The starting design is a nanobody aimed at an agglutinin C-terminal domain-containing protein from Xenorhabdus.

Target: MEKTWPDIKFNLLTFRVLDPFYKLVSENKVGEIYKASALEHFKYRKKSFDCDDFCFVYKAQASKEAYINDENFGYAIGIILGFRRKSAHSVNIYIDRDLKVKIIEPQNGNIINAEDWDYTPYYVLM

Starting binder: QVQLVESGGGLVQAGGSLRLSCAASGSGLIPLMTGWYRQAPGKQRELVAAINILGKIDYADSVKGRFTLSRDNAKNTVYLQMNSLKPEDTAVYYCNVGSRSGYWGQGTQVTVSS

Structure prediction before any mutation:
């Protein structure tokens, strides 16, 4: 019964998993990836470097870190899209070693529990 | 190295029940989506049910109300409870993780006799 976003329907088309297995990540590792991404030095620019671009850079850095660390599988880090009333937002999603679903805002590095995110999610890509 | 281990198949009379399990384990590794598929002789493999790490489940229409998919996080195991079994449920049942690529279990035979 207790599930992240109990009222949101995801299916095989809206929760996309590209690999069979993923390595769970600690909050410390997520922060190390964020630092390595250098995203704290980037500024939001409408259309040319907006919220989805931040997410792509963070996800790409996670992939590079898995390679650098000689991991056999990629990290459980992805992208989540959400909406509220008249706006949309995207952030990074990850699954920690306790199987808790977390969000990192790549624009500033802030981490929250997924259930505290104030957008209604509609798409996940892992 | 991570592998899928299926169990629980067998022979059962119509109206009976079986419980299939699919266990995946590895140090700090998990599947984020696990599905059960089945294939009867001469037919294409079809989705039966799938569950993702968020706990959302999709069922094929032909099994809704009879089959229940669940996950035990402590054991990293997905179960397919099959009730009110019919001869047309006879098939090899496969566990699959992630995509439809080559990450499949070896399959477990379910045979429902009338």
């Amino acid at each position: 019964m207790e599930k992240t976003w109990p009222d949101i329907k995801f299916n095989l088309l809206t929760f996309r998993v590209l690999d069979p297995f993923y390595k769970l990540v600690s909050e410390n590792k997520v922060g190390e990836i964020y630092k390595a991404s250098a995203l704290e030095h980037f500024k939001y620019r409408k259309k040319s470097f907006d919220c989805d671009d931040f997410c792509f850079v963070y996800k790409a850095q996670a992939s590079k870190e898995a390679y650098i660390n000689d991991e056999n599988f990629g990290y459980a880090i992805g992208i989540i899209l959400g909406f509220r009333r008249k706006s949309a937002h995207s952030v990074n999603i990850y699954i920690d070693r306790d199987l808790k679903v977390k969000i990192i805002e790549p624009q500033n590095g802030n981490i929250i529990n997924a259930e505290d995110w104030d957008y209604t999610p509609y798409y996940v890509l892992m | 190295q991570v592998q899928l281990v299926e169990s629980g198949g067998g022979l059962v009379q119509a109206g009976g029940s079986l419980r299939l399990s699919c266990a995946a384990s590895g140090s700090g590794l998990i599947p984020l989506m696990t599905g059960w598929y089945r294939q009867a002789p001469g037919k294409q493999r079809e989705l039966v049910a799938a569950i993702n790490i968020l706990g959302k489940i999709d069922y094929a229409d032909s099994v809704k109300g009879r089959f229940t998919l669940s996950r035990d996080n402590a054991k990293n195991t997905v179960y397919l409870q099959m009730n009110s079994l019919k001869p047309e449920d006879t098939a090899v049942y496969y566990c699959n993780v992630g995509s439809r690529s080559g990450y499949w279990g070896q399959g477990t035979q379910v045979t429902v006799s009338s």

Residues are numbered sequentially along each chain, not by an antibody scheme. Every structure here is predicted, and every verdict on binding is computed from those structures rather than measured.

The binder sits on a largely hydrophobic patch of strands and loops. In CDR1, I30 makes a backbone hydrogen bond with target Y22, while L32 rests against target V17, Y22, I95 and M126. In CDR2, L54 nestles among target W5, F10, F15 and V101. In CDR3, V97 and Y103 cover target P20 and F21. Each variant is made from the best design so far, called the parent.

Q: True or false: I53V with L54Y, both in CDR2, lowers predicted binding.

A: True, by a wide margin, and no reliable pose emerges. In the parent, I53 touches target I95 and L54 fills a hydrophobic cluster. Valine shortens the first side chain, while tyrosine may be too bulky and polar for the cluster.

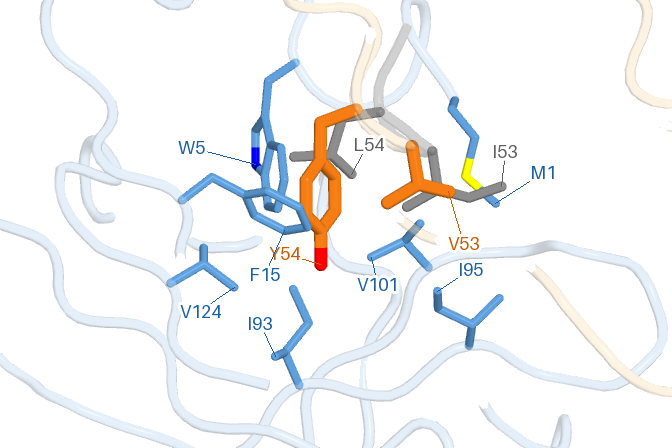
L54Y and I53V near target W5, F15, I95 and V101, with old side chains gray, new ones orange and target residues blue. These views use one predicted model apiece and draw its polar contacts as dashes; the text goes by what most predictions agree on, which may be fewer bonds.

Q: Do the CDR1 mutations G28I, I30F and M33R weaken or strengthen the modelled grip?

A: They weaken it greatly, leaving the binder's placement uncertain. The parent's G28 and I30 hydrogen-bond to the backbone of target L24 and Y22, and M33 lies against target L12, F15 and V17. Three larger side chains may crowd this close fit.

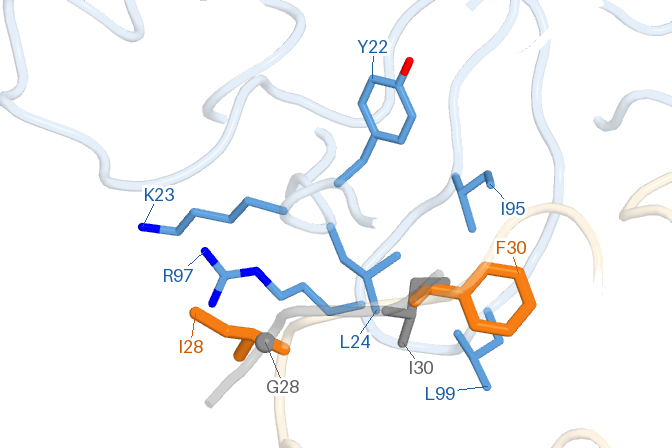
I30F and G28I beside target Y22, K23, L24 and L99.

Q: Does L29Y in CDR1, with G98R in CDR3, bring stronger predicted binding than the parent's?

A: Yes, and this becomes the parent. Y29 keeps leucine's contacts with target K23 and F73, adds Y22 and N72, and hydrogen-bonds to E71 and the backbone of N72. A ring with a polar tip seems suited to this mixed surface. R98 only grazes target D19 and P20.

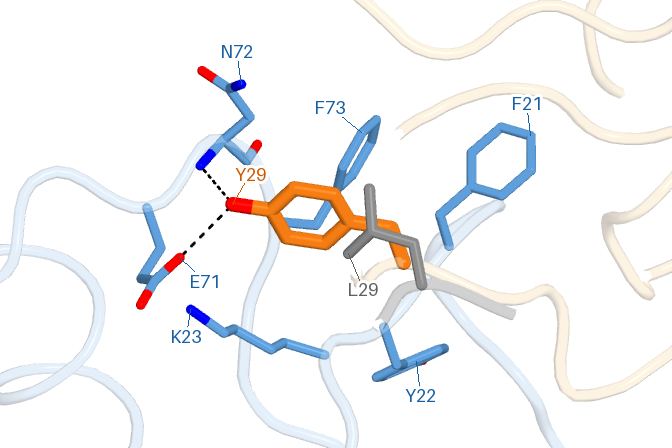
L29Y among target Y22, K23, E71, N72 and F73.

Q: True or false: the reversal Y29L makes a weaker binder in the model.

A: True. Leucine retains target K23 and F73 but loses the wider packing and both hydrogen bonds. Although binder R98 gains contact with target L18, that does not compensate. This single mutation isolates the value of tyrosine.

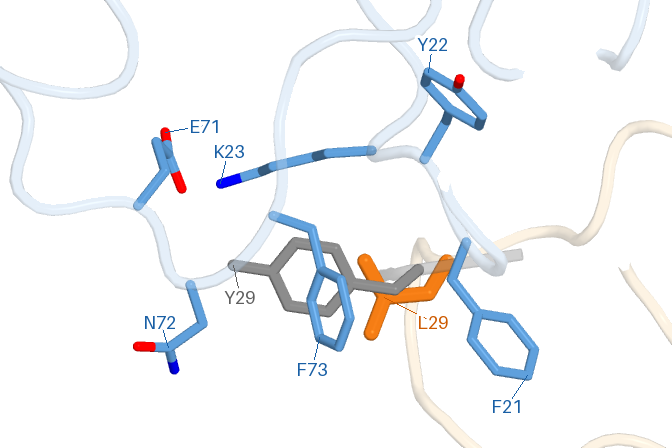
Y29L facing target K23, E71, N72 and F73.

Q: What do Y29Q and I30P in CDR1, with I53P in CDR2, do to the expected grip?

A: They loosen it sharply, and no trustworthy pose remains. Glutamine removes the ring at binder position 29. Proline lacks a backbone NH, so it could upset position 30's pairing with target Y22, and a second proline may distort CDR2 beside target I95.

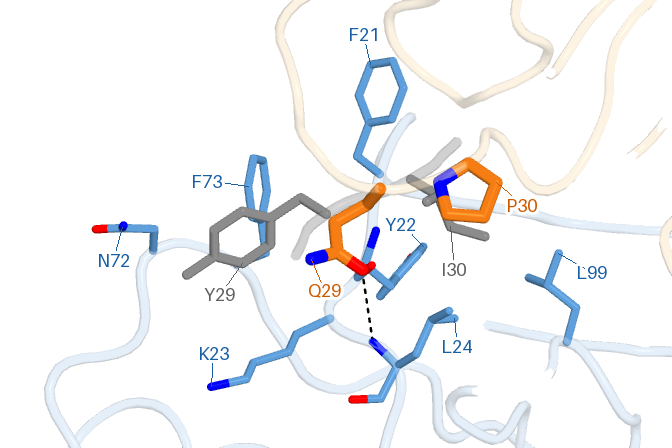
Y29Q and I30P near target Y22, K23, L24 and F73.

Q: Do I53H and D58Y in CDR2, with R100Q in CDR3, improve predicted binding?

A: No, it falls steeply. H53 still touches target I95 and adds packing and a hydrogen bond at target L99. Y58 and Q100 lose their predecessors' faint contacts, and binder L54 loses a backbone bond to target T4 that the parent had acquired. One new hydrogen bond does not guarantee a better interface.

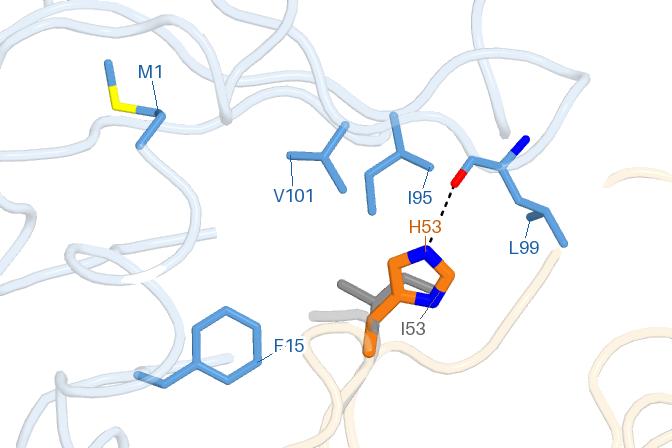
I53H next to target I95 and L99.

Q: True or false: G28I with Y29L, in CDR1, reduces computed affinity.

A: True. I28 reaches target K23 and R97 and bonds to the backbone of L24, whereas the parent's glycine makes only glancing contact. But L29 again gives up the hydrogen bonds to target E71 and N72, and the added packing does not appear to repay that loss.

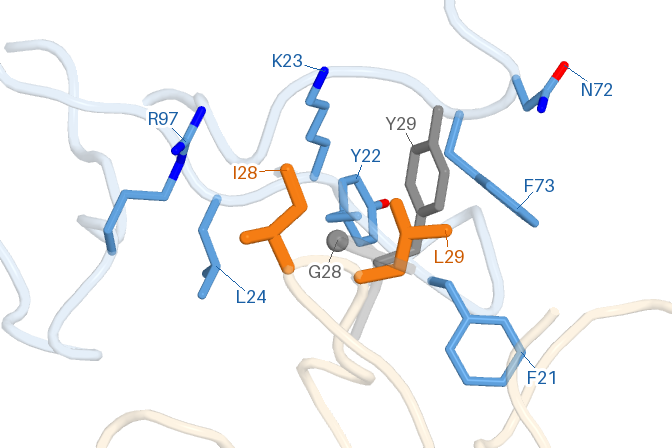
Y29L and G28I beside target K23, L24, F73 and R97.

Q: Does M33E in CDR1 loosen or tighten the modelled hold?

A: It tightens it, and the mutation is carried forward. Methionine touches target L12 and F15, while glutamate touches F15 and V17. Binder L54 also loses contact with target F10. These contacts do not explain why a charged residue helps beside hydrophobic ones.

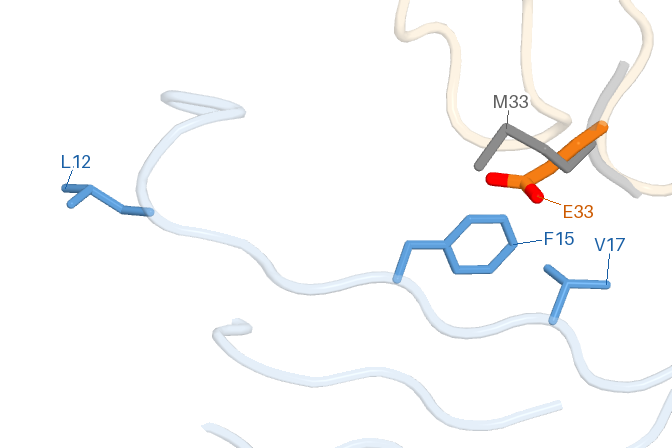
M33E near target L12, F15 and V17.

Q: Do I30F and P31F in CDR1, with L54F in CDR2, outdo the parent's predicted binding?

A: No, they fall far short, with no dependable pose. The parent's I30 lies on target L24, P31 on F21, and L54 among W5, F15 and V101. Phenylalanine keeps these positions hydrophobic, so shape is the likelier problem, though no single mutation can be blamed.

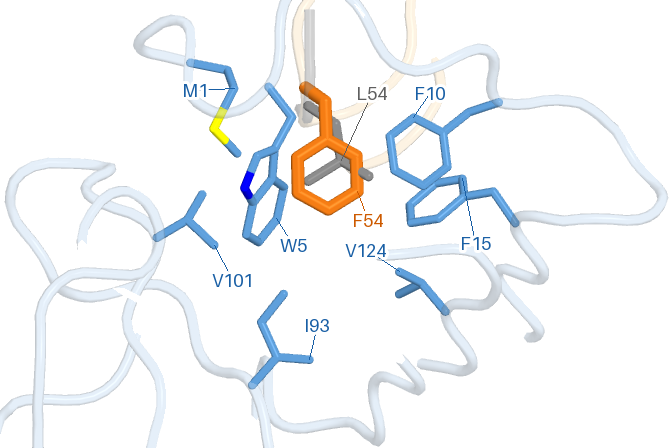
L54F among target W5, F10, F15 and V101.

Q: True or false: E33D in CDR1, I51V in CDR2 and S101I in CDR3 together weaken predicted binding.

A: False, they strengthen it, giving a new parent. The shorter D33 withdraws from target F15 and V17, V51 keeps the contact with target M1, and I101 newly brushes target L18, D19 and P20. Elsewhere, binder L54 gains packing against target T4 and F10, and binder R98 reaches target L12. The gain may come from a better overall seating.

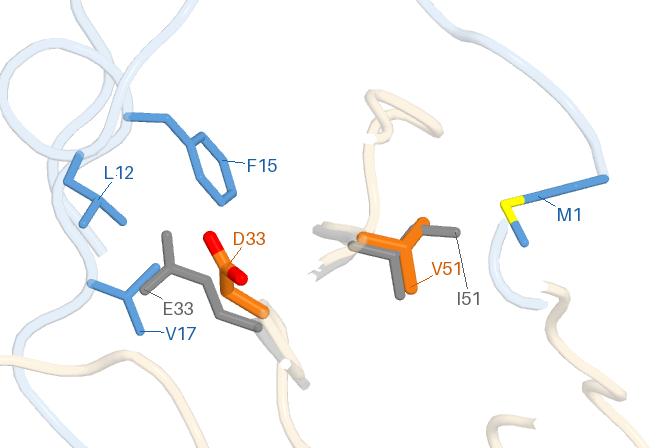
E33D and I51V with target M1, L12, F15 and V17.

Q: Is the expected grip weaker or stronger with L54Y in CDR2 and S99R in CDR3?

A: Much weaker, and the pose becomes uncertain. Tyrosine again replaces the leucine enclosed by target T4, W5, F10, F15 and V101. Arginine replaces a small serine lying against target V17 and D19. Either could be too large.

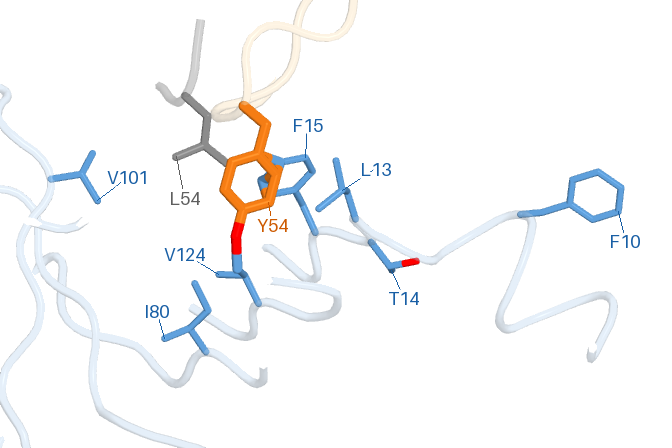
L54Y near target F10, F15 and V101.

Q: Do L32F in CDR1, L54I in CDR2 and I101F in CDR3 raise computed affinity?

A: No, it drops heavily, and no convincing pose is found. F32 puts a ring where leucine fits against target V17, Y22 and M126, and F101 enlarges a peripheral residue. Isoleucine matches L54 in size but branches nearer the backbone, which may alter the fit.

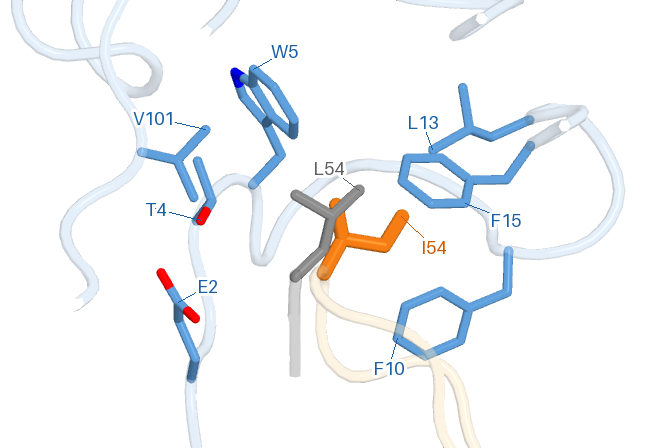
L54I beside target T4, W5, F10, F15 and V101.

Q: True or false: S99F with Y103N, in CDR3, lowers predicted binding.

A: True. F99 only skims target V17, where serine contacts both V17 and D19, and N103 loses tyrosine's hold on target F21. Binder V97 also leaves F21, and binder R100 loses its backbone bond to target V17, suggesting that the loop sits less closely.

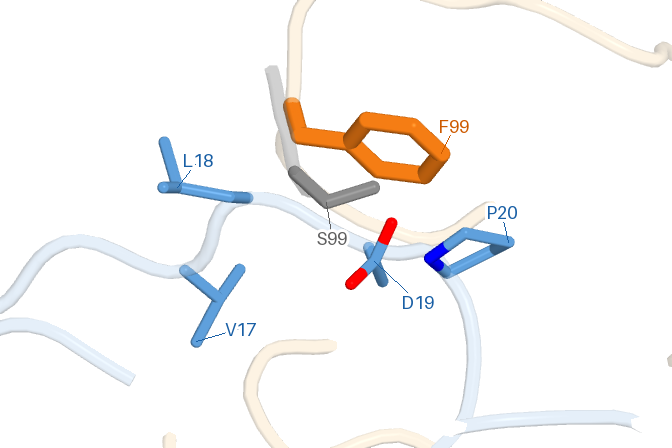
S99F near target V17 and D19.

Q: How does the modelled grip respond to Y29V in CDR1, with V97M and S99R in CDR3?

A: It weakens greatly. V29 touches target F21, K23 and F73 but cannot make tyrosine's hydrogen bonds. M97 keeps target P20 and F21, while R99 keeps V17 but loses D19, despite their opposite charges. The backbone bond from binder R100 to target V17 also disappears.

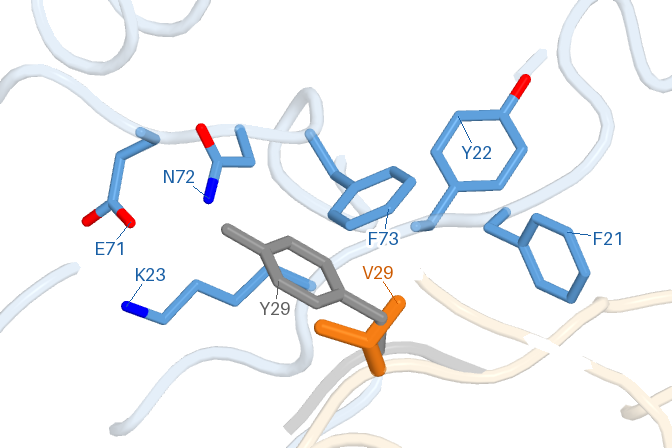
Y29V facing target F21, K23, E71 and F73.

Q: Does Y29K with L32F, in CDR1, give stronger predicted binding?

A: No, it is far weaker, without a settled pose. Lysine might complement target E71, but it removes the ring and brings a positive charge near target K23. F32 may again crowd the space leucine occupies by target Y22.

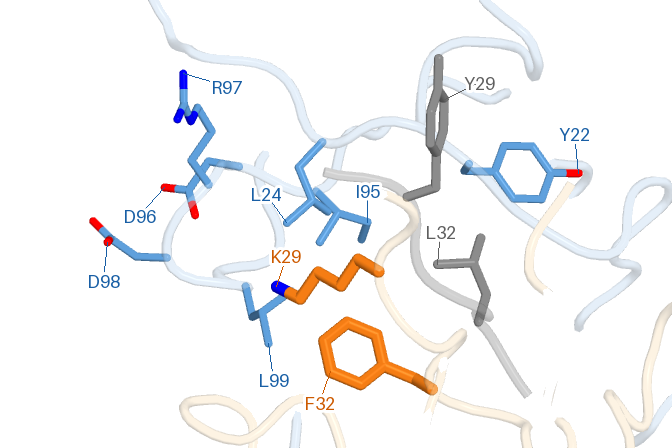
L32F and Y29K laid onto the parent's pose, near target Y22, L24 and I95.

Q: True or false: R98W in CDR3 makes a weaker binder in the model.

A: True. Tryptophan trades arginine's contact with target L12 for packing on L18, D19 and P20 and a hydrogen bond to the backbone of L18. Neighbouring binder S99, however, loses target V17 and D19. The large ring may gain its contacts at that neighbour's expense.

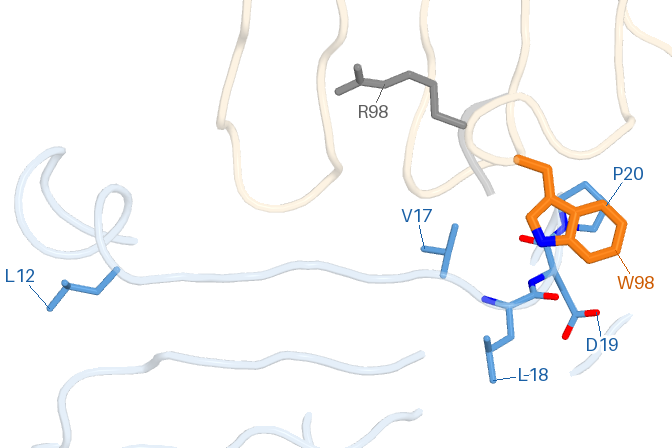
R98W near target L12, L18, D19 and P20.

Q: Do Y29F and L32V in CDR1, with S99Q in CDR3, hurt or help the expected grip?

A: They hurt it severely, and no credible pose results. F29 lacks the hydroxyl available to bond with target E71 and N72, V32 shortens a hydrophobic contact, and Q99 enlarges the residue beside target V17 and D19. Their separate effects remain unknown.

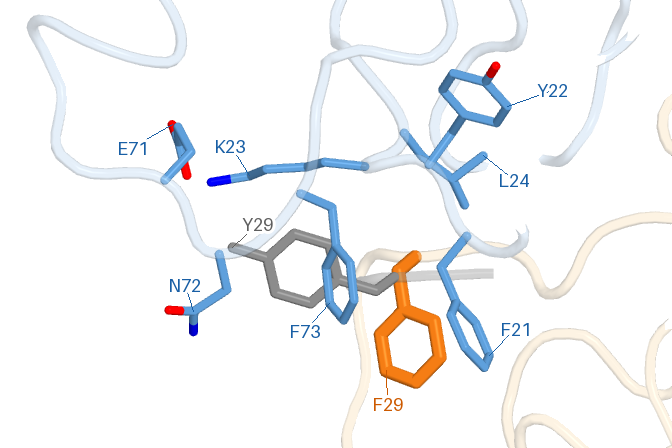
Y29F among target Y22, K23, E71, N72 and F73.

The best design overall carries L29Y, M33D (reached through glutamate), I51V, G98R and S101I. It is predicted to bind far better than the starting design, with a confidently modelled interface.

Final binder: QVQLVESGGGLVQAGGSLRLSCAASGSGYIPLDTGWYRQAPGKQRELVAAVNILGKIDYADSVKGRFTLSRDNAKNTVYLQMNSLKPEDTAVYYCNVRSRIGYWGQGTQVTVSS

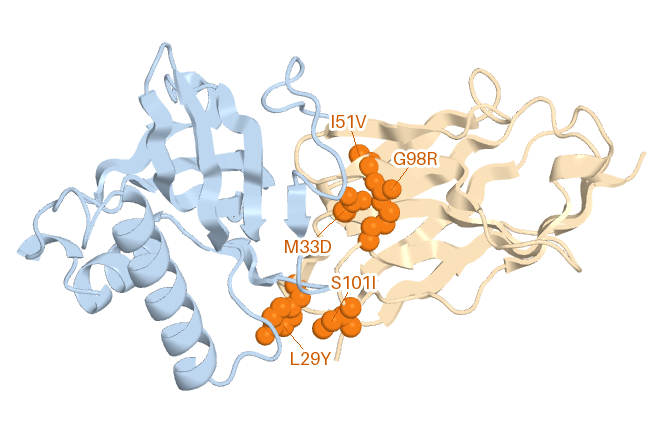
The whole final complex, with the target pale blue, the binder pale orange and side chains that differ from the start as orange spheres.

For this target, the predictions favor closely fitted hydrophobic contacts with hydrogen bonds around them. The clearest preference is tyrosine at binder position 29, packing against target K23 and F73 while bonding to E71 and N72. They also favor keeping binder I30 paired with target Y22, binder L32 against target V17, Y22 and M126, and binder I53 and L54 in the patch around target F15. Position 33 accepts a short acidic side chain, and glutamate there outperforms methionine for unclear reasons.

In CDR3, the favored arrangement keeps V97 and Y103 on target F21, arginine rather than tryptophan at 98, a small serine at 99, and R100's backbone bonded to target V17. The predictions discourage replacing Y29, adding rings or prolines at binder positions 30 to 32, 53 and 54, or enlarging S99. Apart from Y29, these warnings rest on combined mutations, so they are less certain for any one position.